The binder covered a mostly helical patch on the C-terminal domain of the large ribosomal subunit protein bL12. This target surface combined nonpolar side chains (Leu, Val and Trp) with lysines, a glutamate and a loop serine.

Target sequence: MEGEYFALVCDGVPILVVLTDTGPNLLEAVKVVSRHTGLSLWHSKLLLGDLPATLLDDVTGDRAERLITDLRTVGAAAEIRYR

Starting binder sequence: DSLSKYKDYKNLNPEVLQELAEDIFADMDILAAFLKRIKNSKELKRLINELEAIFAFFVDVQDDPDVSDSDKKELIEKWNKFQKKIKKFVKKNQ

In silico complex, binder last:
């Protein structure tokens, strides 16, 4: 119920996830990005070579928070931005 | 230009795997640079697809606690064969 209410109130607000720092382990950051975005490992590696990089566009807050949490676990940094 | 560093698949410990990842990334940077210079090259596209497949296989070998010696051997064989291909490509397209 609470998650359903939040989604209804925030519906239509575009959320971006932007990577600002790949951290100390590029390989692990690339794997995390690939898993969450569905991009190939190749495209994920290239994307992370050009920071700041938009990883997700127009996604739910829950999806954004899961990605940011996993990135922090490997020492990377990302932020939510609103369009 | 050095010979292949990965002759013995039995020595693929975490440190050697990290070194291989760095070599994979270096090759990706090489091929990405050629993409900026050469348009519509079927050979370049095939090399990129092959390297992407090797990277995906590398991740499977690194992350799977049940990985077999046969899988490790296959990874090294694919990597060494790929190194011959990319070296020839780079030489032709200098």

All structures and binding changes described here were predicted by a computational model, not observed. Two binder helices met the patch. Each design was made from the best one so far, the working design, and compared with it.

The first design, Phe25Gln, replaced a helix 1 ring that lay against the target's Leu26, Leu27 and Lys45. Against the working design, it lost heavily on predicted affinity. Gln25 kept only the Lys45 contact, probably because a polar amide is a poor cover for leucines.

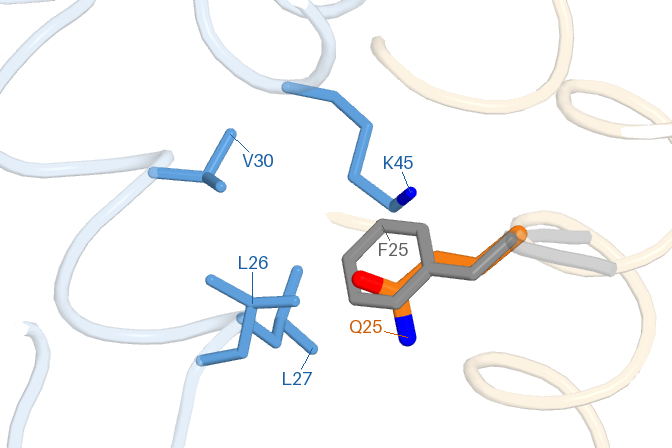
Phe25Gln near target Leu26, Leu27 and Lys45, with the old side chain gray, the new one orange and target residues blue. These views use one predicted model apiece and draw its polar contacts as dashes; the discussion ignores those that don't recur across predictions.

Leu31Tyr/Leu51Val/Glu52Ala changed residues around the target's Trp42: Leu31 and Glu52 rested on it, Leu51 grazed it, and Glu52 also hydrogen-bonded to target Ser40. Per the model, binding moved sharply downward. Tyr31 still met Trp42, but Val51 lost touch and Ala52 could not form the hydrogen bond. That missing bond was a plausible cause, though no mutation was isolated here.

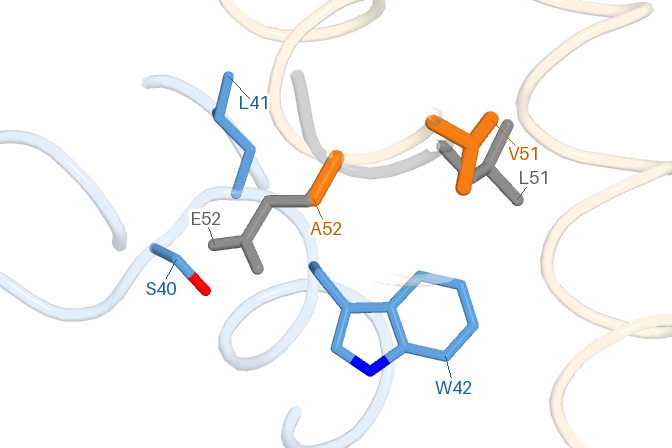
Glu52Ala and Leu51Val near target Ser40, Leu41 and Trp42.

In Leu35Val/Ile48Trp/Glu52Asp, the outgoing Leu35 brushed the target's Trp42, Ile48 leaned on it, and Glu52 bonded to target Ser40. These mutations seemed to leave predicted affinity lower. Trp48 reached target Leu46 as well as Trp42, while Val35 lost contact. Asp52 kept the charge but not the Ser40 bond, perhaps being too short.

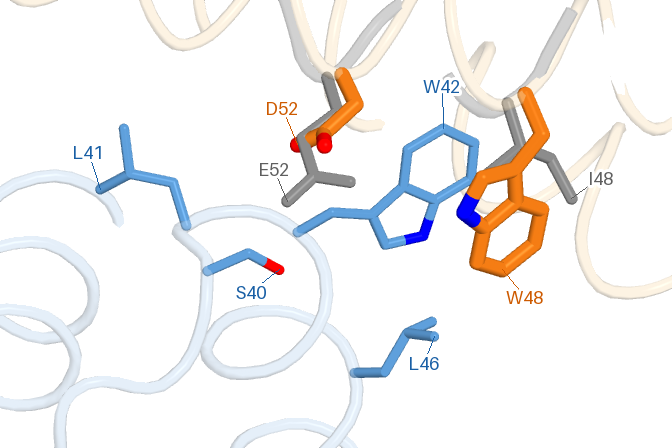
Glu52Asp and Ile48Trp near target Ser40, Trp42 and Leu46.

Glu52Leu, on its own, changed the helix 2 residue that touched the target's Ser40 and Trp42. For this binder, it greatly hindered predicted binding. Leu52 stayed against Trp42 without the hydrogen bond, and the binder's Ala32 and Phe55 lost contacts too. Nonpolar bulk apparently could not replace a well-placed carboxylate.

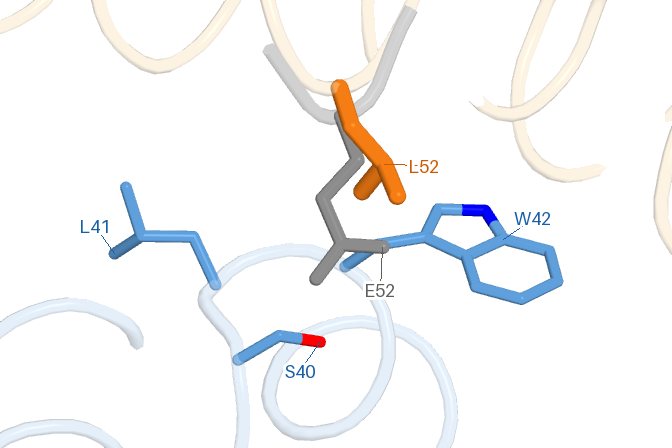
Glu52Leu near target Ser40, Leu41 and Trp42.

Next came Phe55Tyr, at a ring seated on the target's Leu27, Val30 and Leu41. It tended to worsen modelled binding. Tyr55 kept those partners, although the binder's Ala21 left Leu27. The added hydroxyl may have been costly to bury in such greasy surroundings.

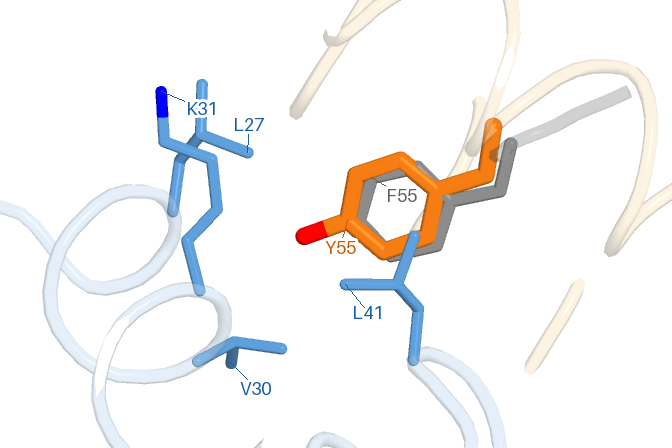
Phe55Tyr near target Leu27, Val30 and Leu41.

Ala56Gly removed a methyl group that only skimmed the target's Leu41. The prediction was a probable wash. Gly56 remained just as marginal, suggesting that the methyl contributed little, and the working design stayed as it was.

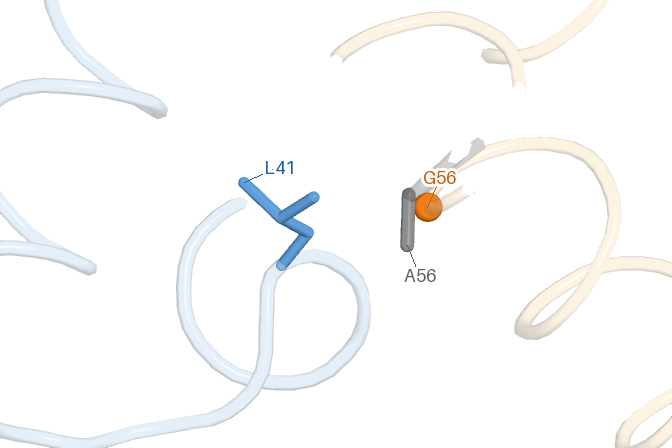
Ala56Gly near target Leu41.

Phe25Leu/Ala32Phe/Ile48Tyr altered Phe25, on the target's Leu26, Leu27 and Lys45; Ala32, on its Trp42 and Leu46; and Ile48, on Trp42. This variant lost to the working design on predicted affinity. Each new residue kept the old partners, but the binder's Leu31 parted from Trp42 and its Phe55 from target Val30. The new rings may have crowded Trp42, though the smaller Leu25 could also have been responsible.

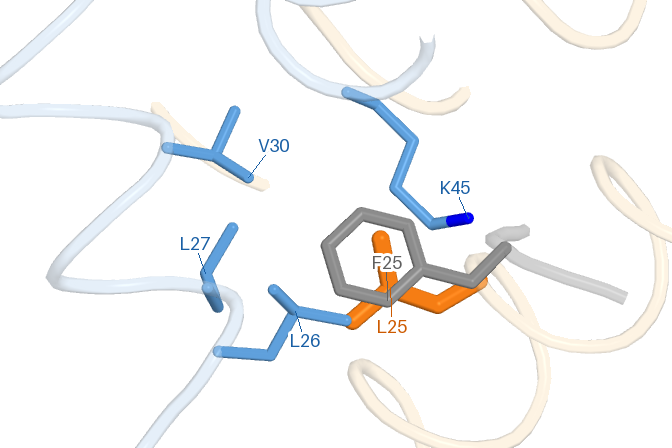
Phe25Leu near target Leu26, Leu27 and Lys45.

Val59Ile lengthened a helix 2 side chain that rested on the target's Lys31. Per the model, binding moved upward. Ile59 held that contact and also reached target Leu41, so the extra carbon probably filled a nonpolar gap. This became the working design, in which the binder's Glu52 also hydrogen-bonded to the backbone of target Leu41 and Trp42.

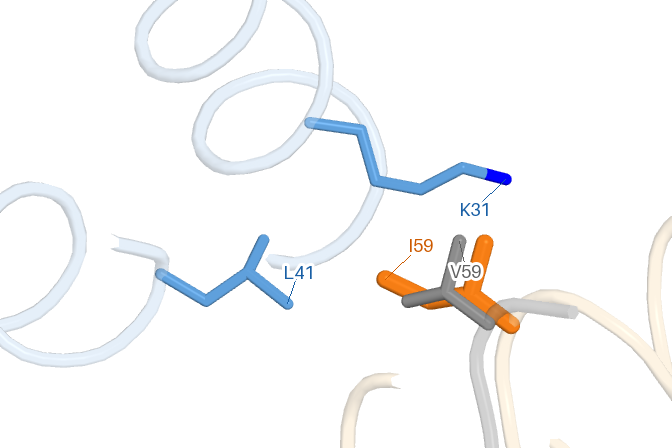
Val59Ile near target Lys31 and Leu41.

Asn49Ala changed a residue with no lasting hold on the target. It appeared to leave predicted affinity lower. Ala49 made no contact either, but the binder's Glu52 lost its bonds to the target backbone. Asn49, about a helical turn away, may have helped position that glutamate.

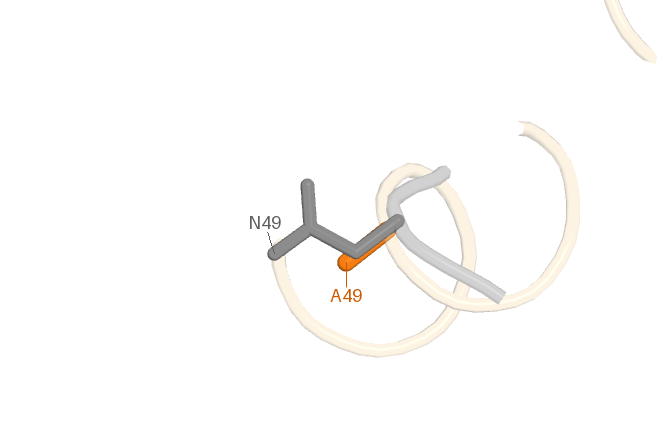
Asn49Ala, with no target residue close enough to draw.

Glu52Leu was then tried in the Ile59 background, where Glu52 bonded to the target's Ser40 and the backbone of its Leu41 and Trp42. The mutation was predicted to hinder binding severely. Leu52 kept only its Trp42 contact, and the binder's Leu31 and Ala32 slipped off that ring. Glu52 thus seemed to hold the surrounding interface in register.

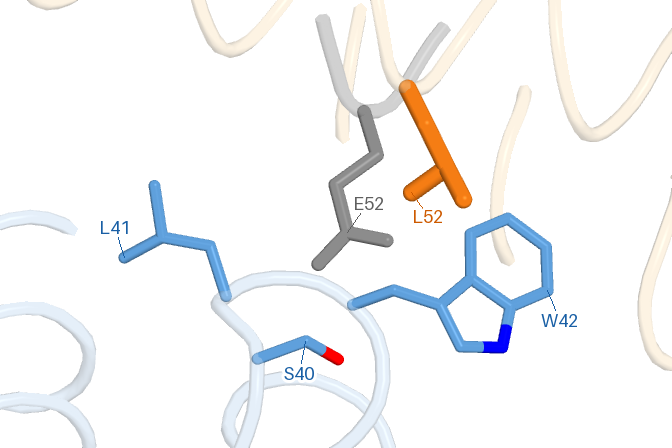
Glu52Leu near target Ser40, Leu41 and Trp42.

Met28Pro/Leu31Asn/Ile59Phe involved both helices: Met28 lay on the target's Trp42 and Lys45, Leu31 on Trp42, and Ile59 on its Lys31 and Leu41. The combination made modelled binding far worse. The binder adopted a different pose, with none of the new residues in steady contact. Proline can break a helix and asparagine suits a nonpolar site poorly, but the individual effects could not be separated.

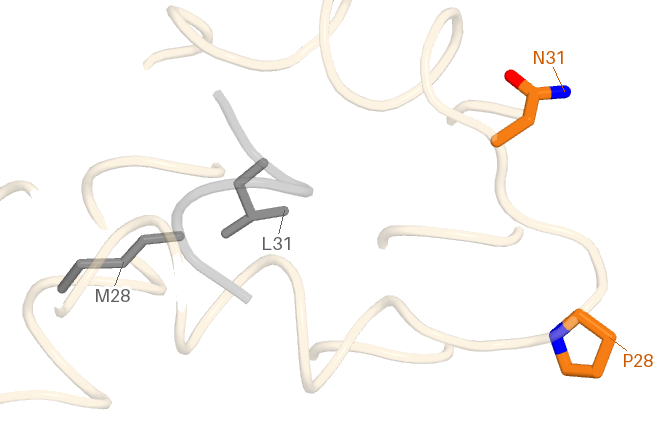
Met28Pro and Leu31Asn, with the old binder laid onto the new pose and no target residue close enough to draw.

Ile48Leu swapped a side chain on the target's Trp42 for its isomer. The model's verdict was a probable impairment, and a large one. Leu48 still touched Trp42, yet the binder's Glu52 lost its hydrogen bonds to both target Ser40 and the backbone. Isoleucine's particular shape probably helped maintain the geometry those bonds required.

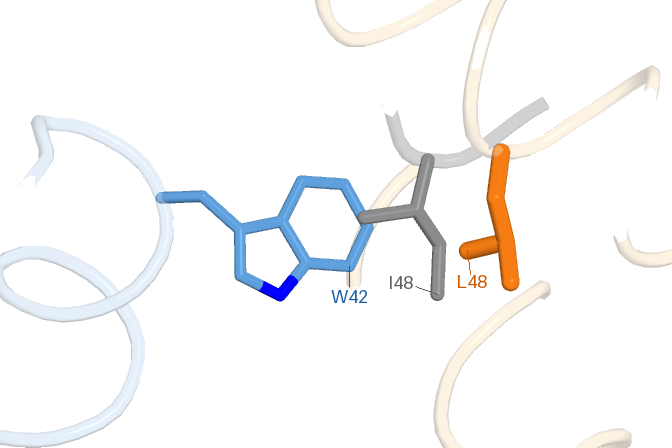
Ile48Leu near target Trp42.

Leu35Gly/Ile48Val/Phe55Leu shrank Leu35, at the fringe of the target's Trp42; Ile48, directly on it; and Phe55, on target Leu27, Val30 and Leu41. Against the working design, it lost on predicted affinity. Gly35 made no contact, Val48 stayed on Trp42, and Leu55 kept only Leu41. The binder's Glu52 also lost its Ser40 bond, echoing the previous change at position 48, though any of the mutations could have contributed.

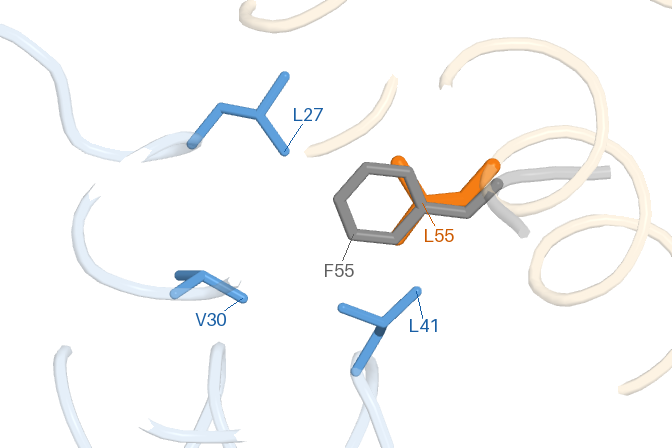
Phe55Leu near target Leu27, Val30 and Leu41.

Leu51Val/Phe55Leu/Asp60Arg combined Leu51 and Asp60, neither in steady contact with the target, with Phe55, which covered its Leu27, Val30 and Leu41. Per the model, binding moved upward, and this became the working design. Val51 now met target Trp42, Leu55 kept only Leu41, and Arg60 stayed clear of the target. The binder's Ile59 gained Leu27, while its Gln62 lost a hydrogen bond to target Lys31. Repacking along helix 2 may have helped, but no single mutation could be credited, especially as Val51 and Leu55 had each appeared in a losing design.

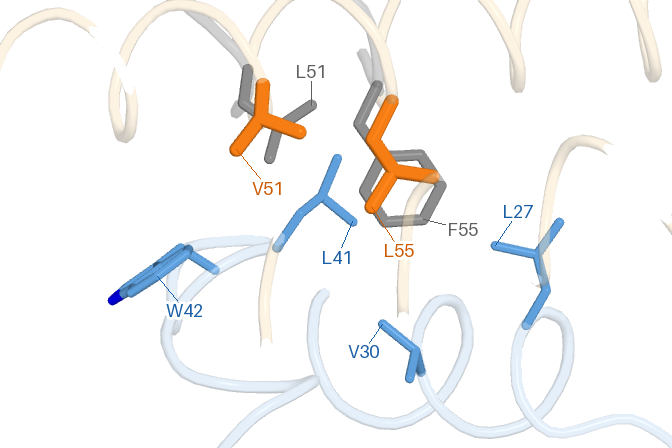
Phe55Leu and Leu51Val near target Leu27, Val30, Leu41 and Trp42.

Phe25Tyr added a hydroxyl to the ring on the target's Leu26, Leu27 and Lys45. It seemed to leave predicted affinity lower. Tyr25 kept the same partners, so the contacts did not explain the drop. As with glutamine, polarity may have been unwelcome beside the leucines.

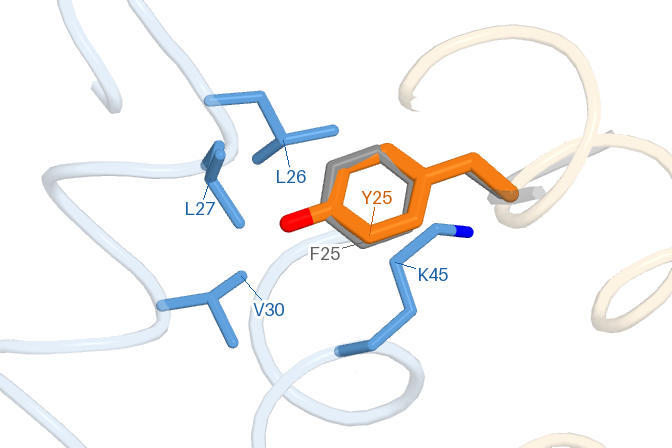
Phe25Tyr near target Leu26, Leu27 and Lys45.

Gln62Lys changed a residue now only in light contact with the target's Leu27, Glu28 and Lys31. For this binder, it was predicted to be binding-neutral. Lys62 settled on Leu27 and formed a salt bridge with Glu28, but also sat near the positive Lys31. Attraction and repulsion may have cancelled, and the mutation was not kept.

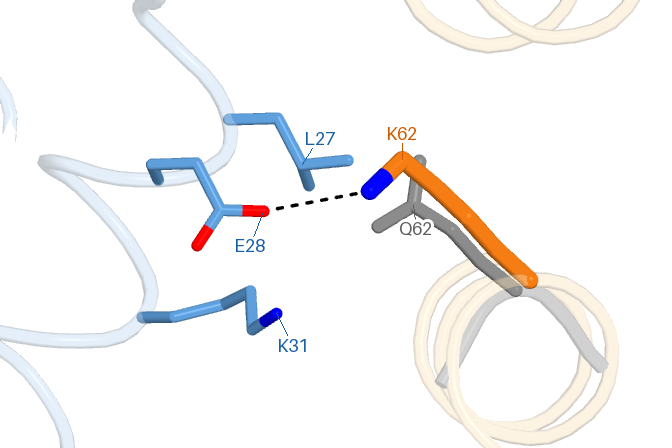
Gln62Lys near target Leu27, Glu28 and Lys31.

The best design overall therefore carried Leu51Val/Phe55Leu/Val59Ile/Asp60Arg. It was predicted to bind far better than the starting design, with a confidently modelled interface.

Final binder sequence: DSLSKYKDYKNLNPEVLQELAEDIFADMDILAAFLKRIKNSKELKRLINEVEAILAFFIRVQDDPDVSDSDKKELIEKWNKFQKKIKKFVKKNQ

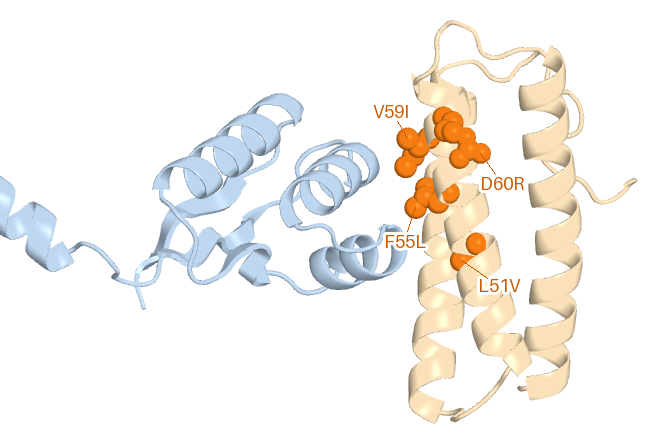
The final complex, with the target pale blue, the binder pale orange and the side chains that differ from the start as orange spheres.

The predictions favored a binder that surrounded the target's Trp42 with the nonpolar Met28, Leu31, Ala32, Ile48 and Val51, while Glu52 hydrogen-bonded to target Ser40 and the adjoining backbone. Even conservative changes at binder position 48 were disfavored, and Asn49 was worth keeping despite making no steady contact. Over the target's Leu26, Leu27 and Leu41, the model preferred hydrophobic binder residues: Phe25, Ile59, and Phe or, in the right company, Leu at 55. The binder's Phe58 on Leu27, and its Asp29 and Asp63 salt bridges to target Lys45 and Lys31, persisted but were never tested.

The predictions argued against polar groups at binder positions 25 and 55, against replacing Glu52 or disturbing its neighbors, and, less certainly, against proline within helix 1 or large rings crowding the target's Trp42.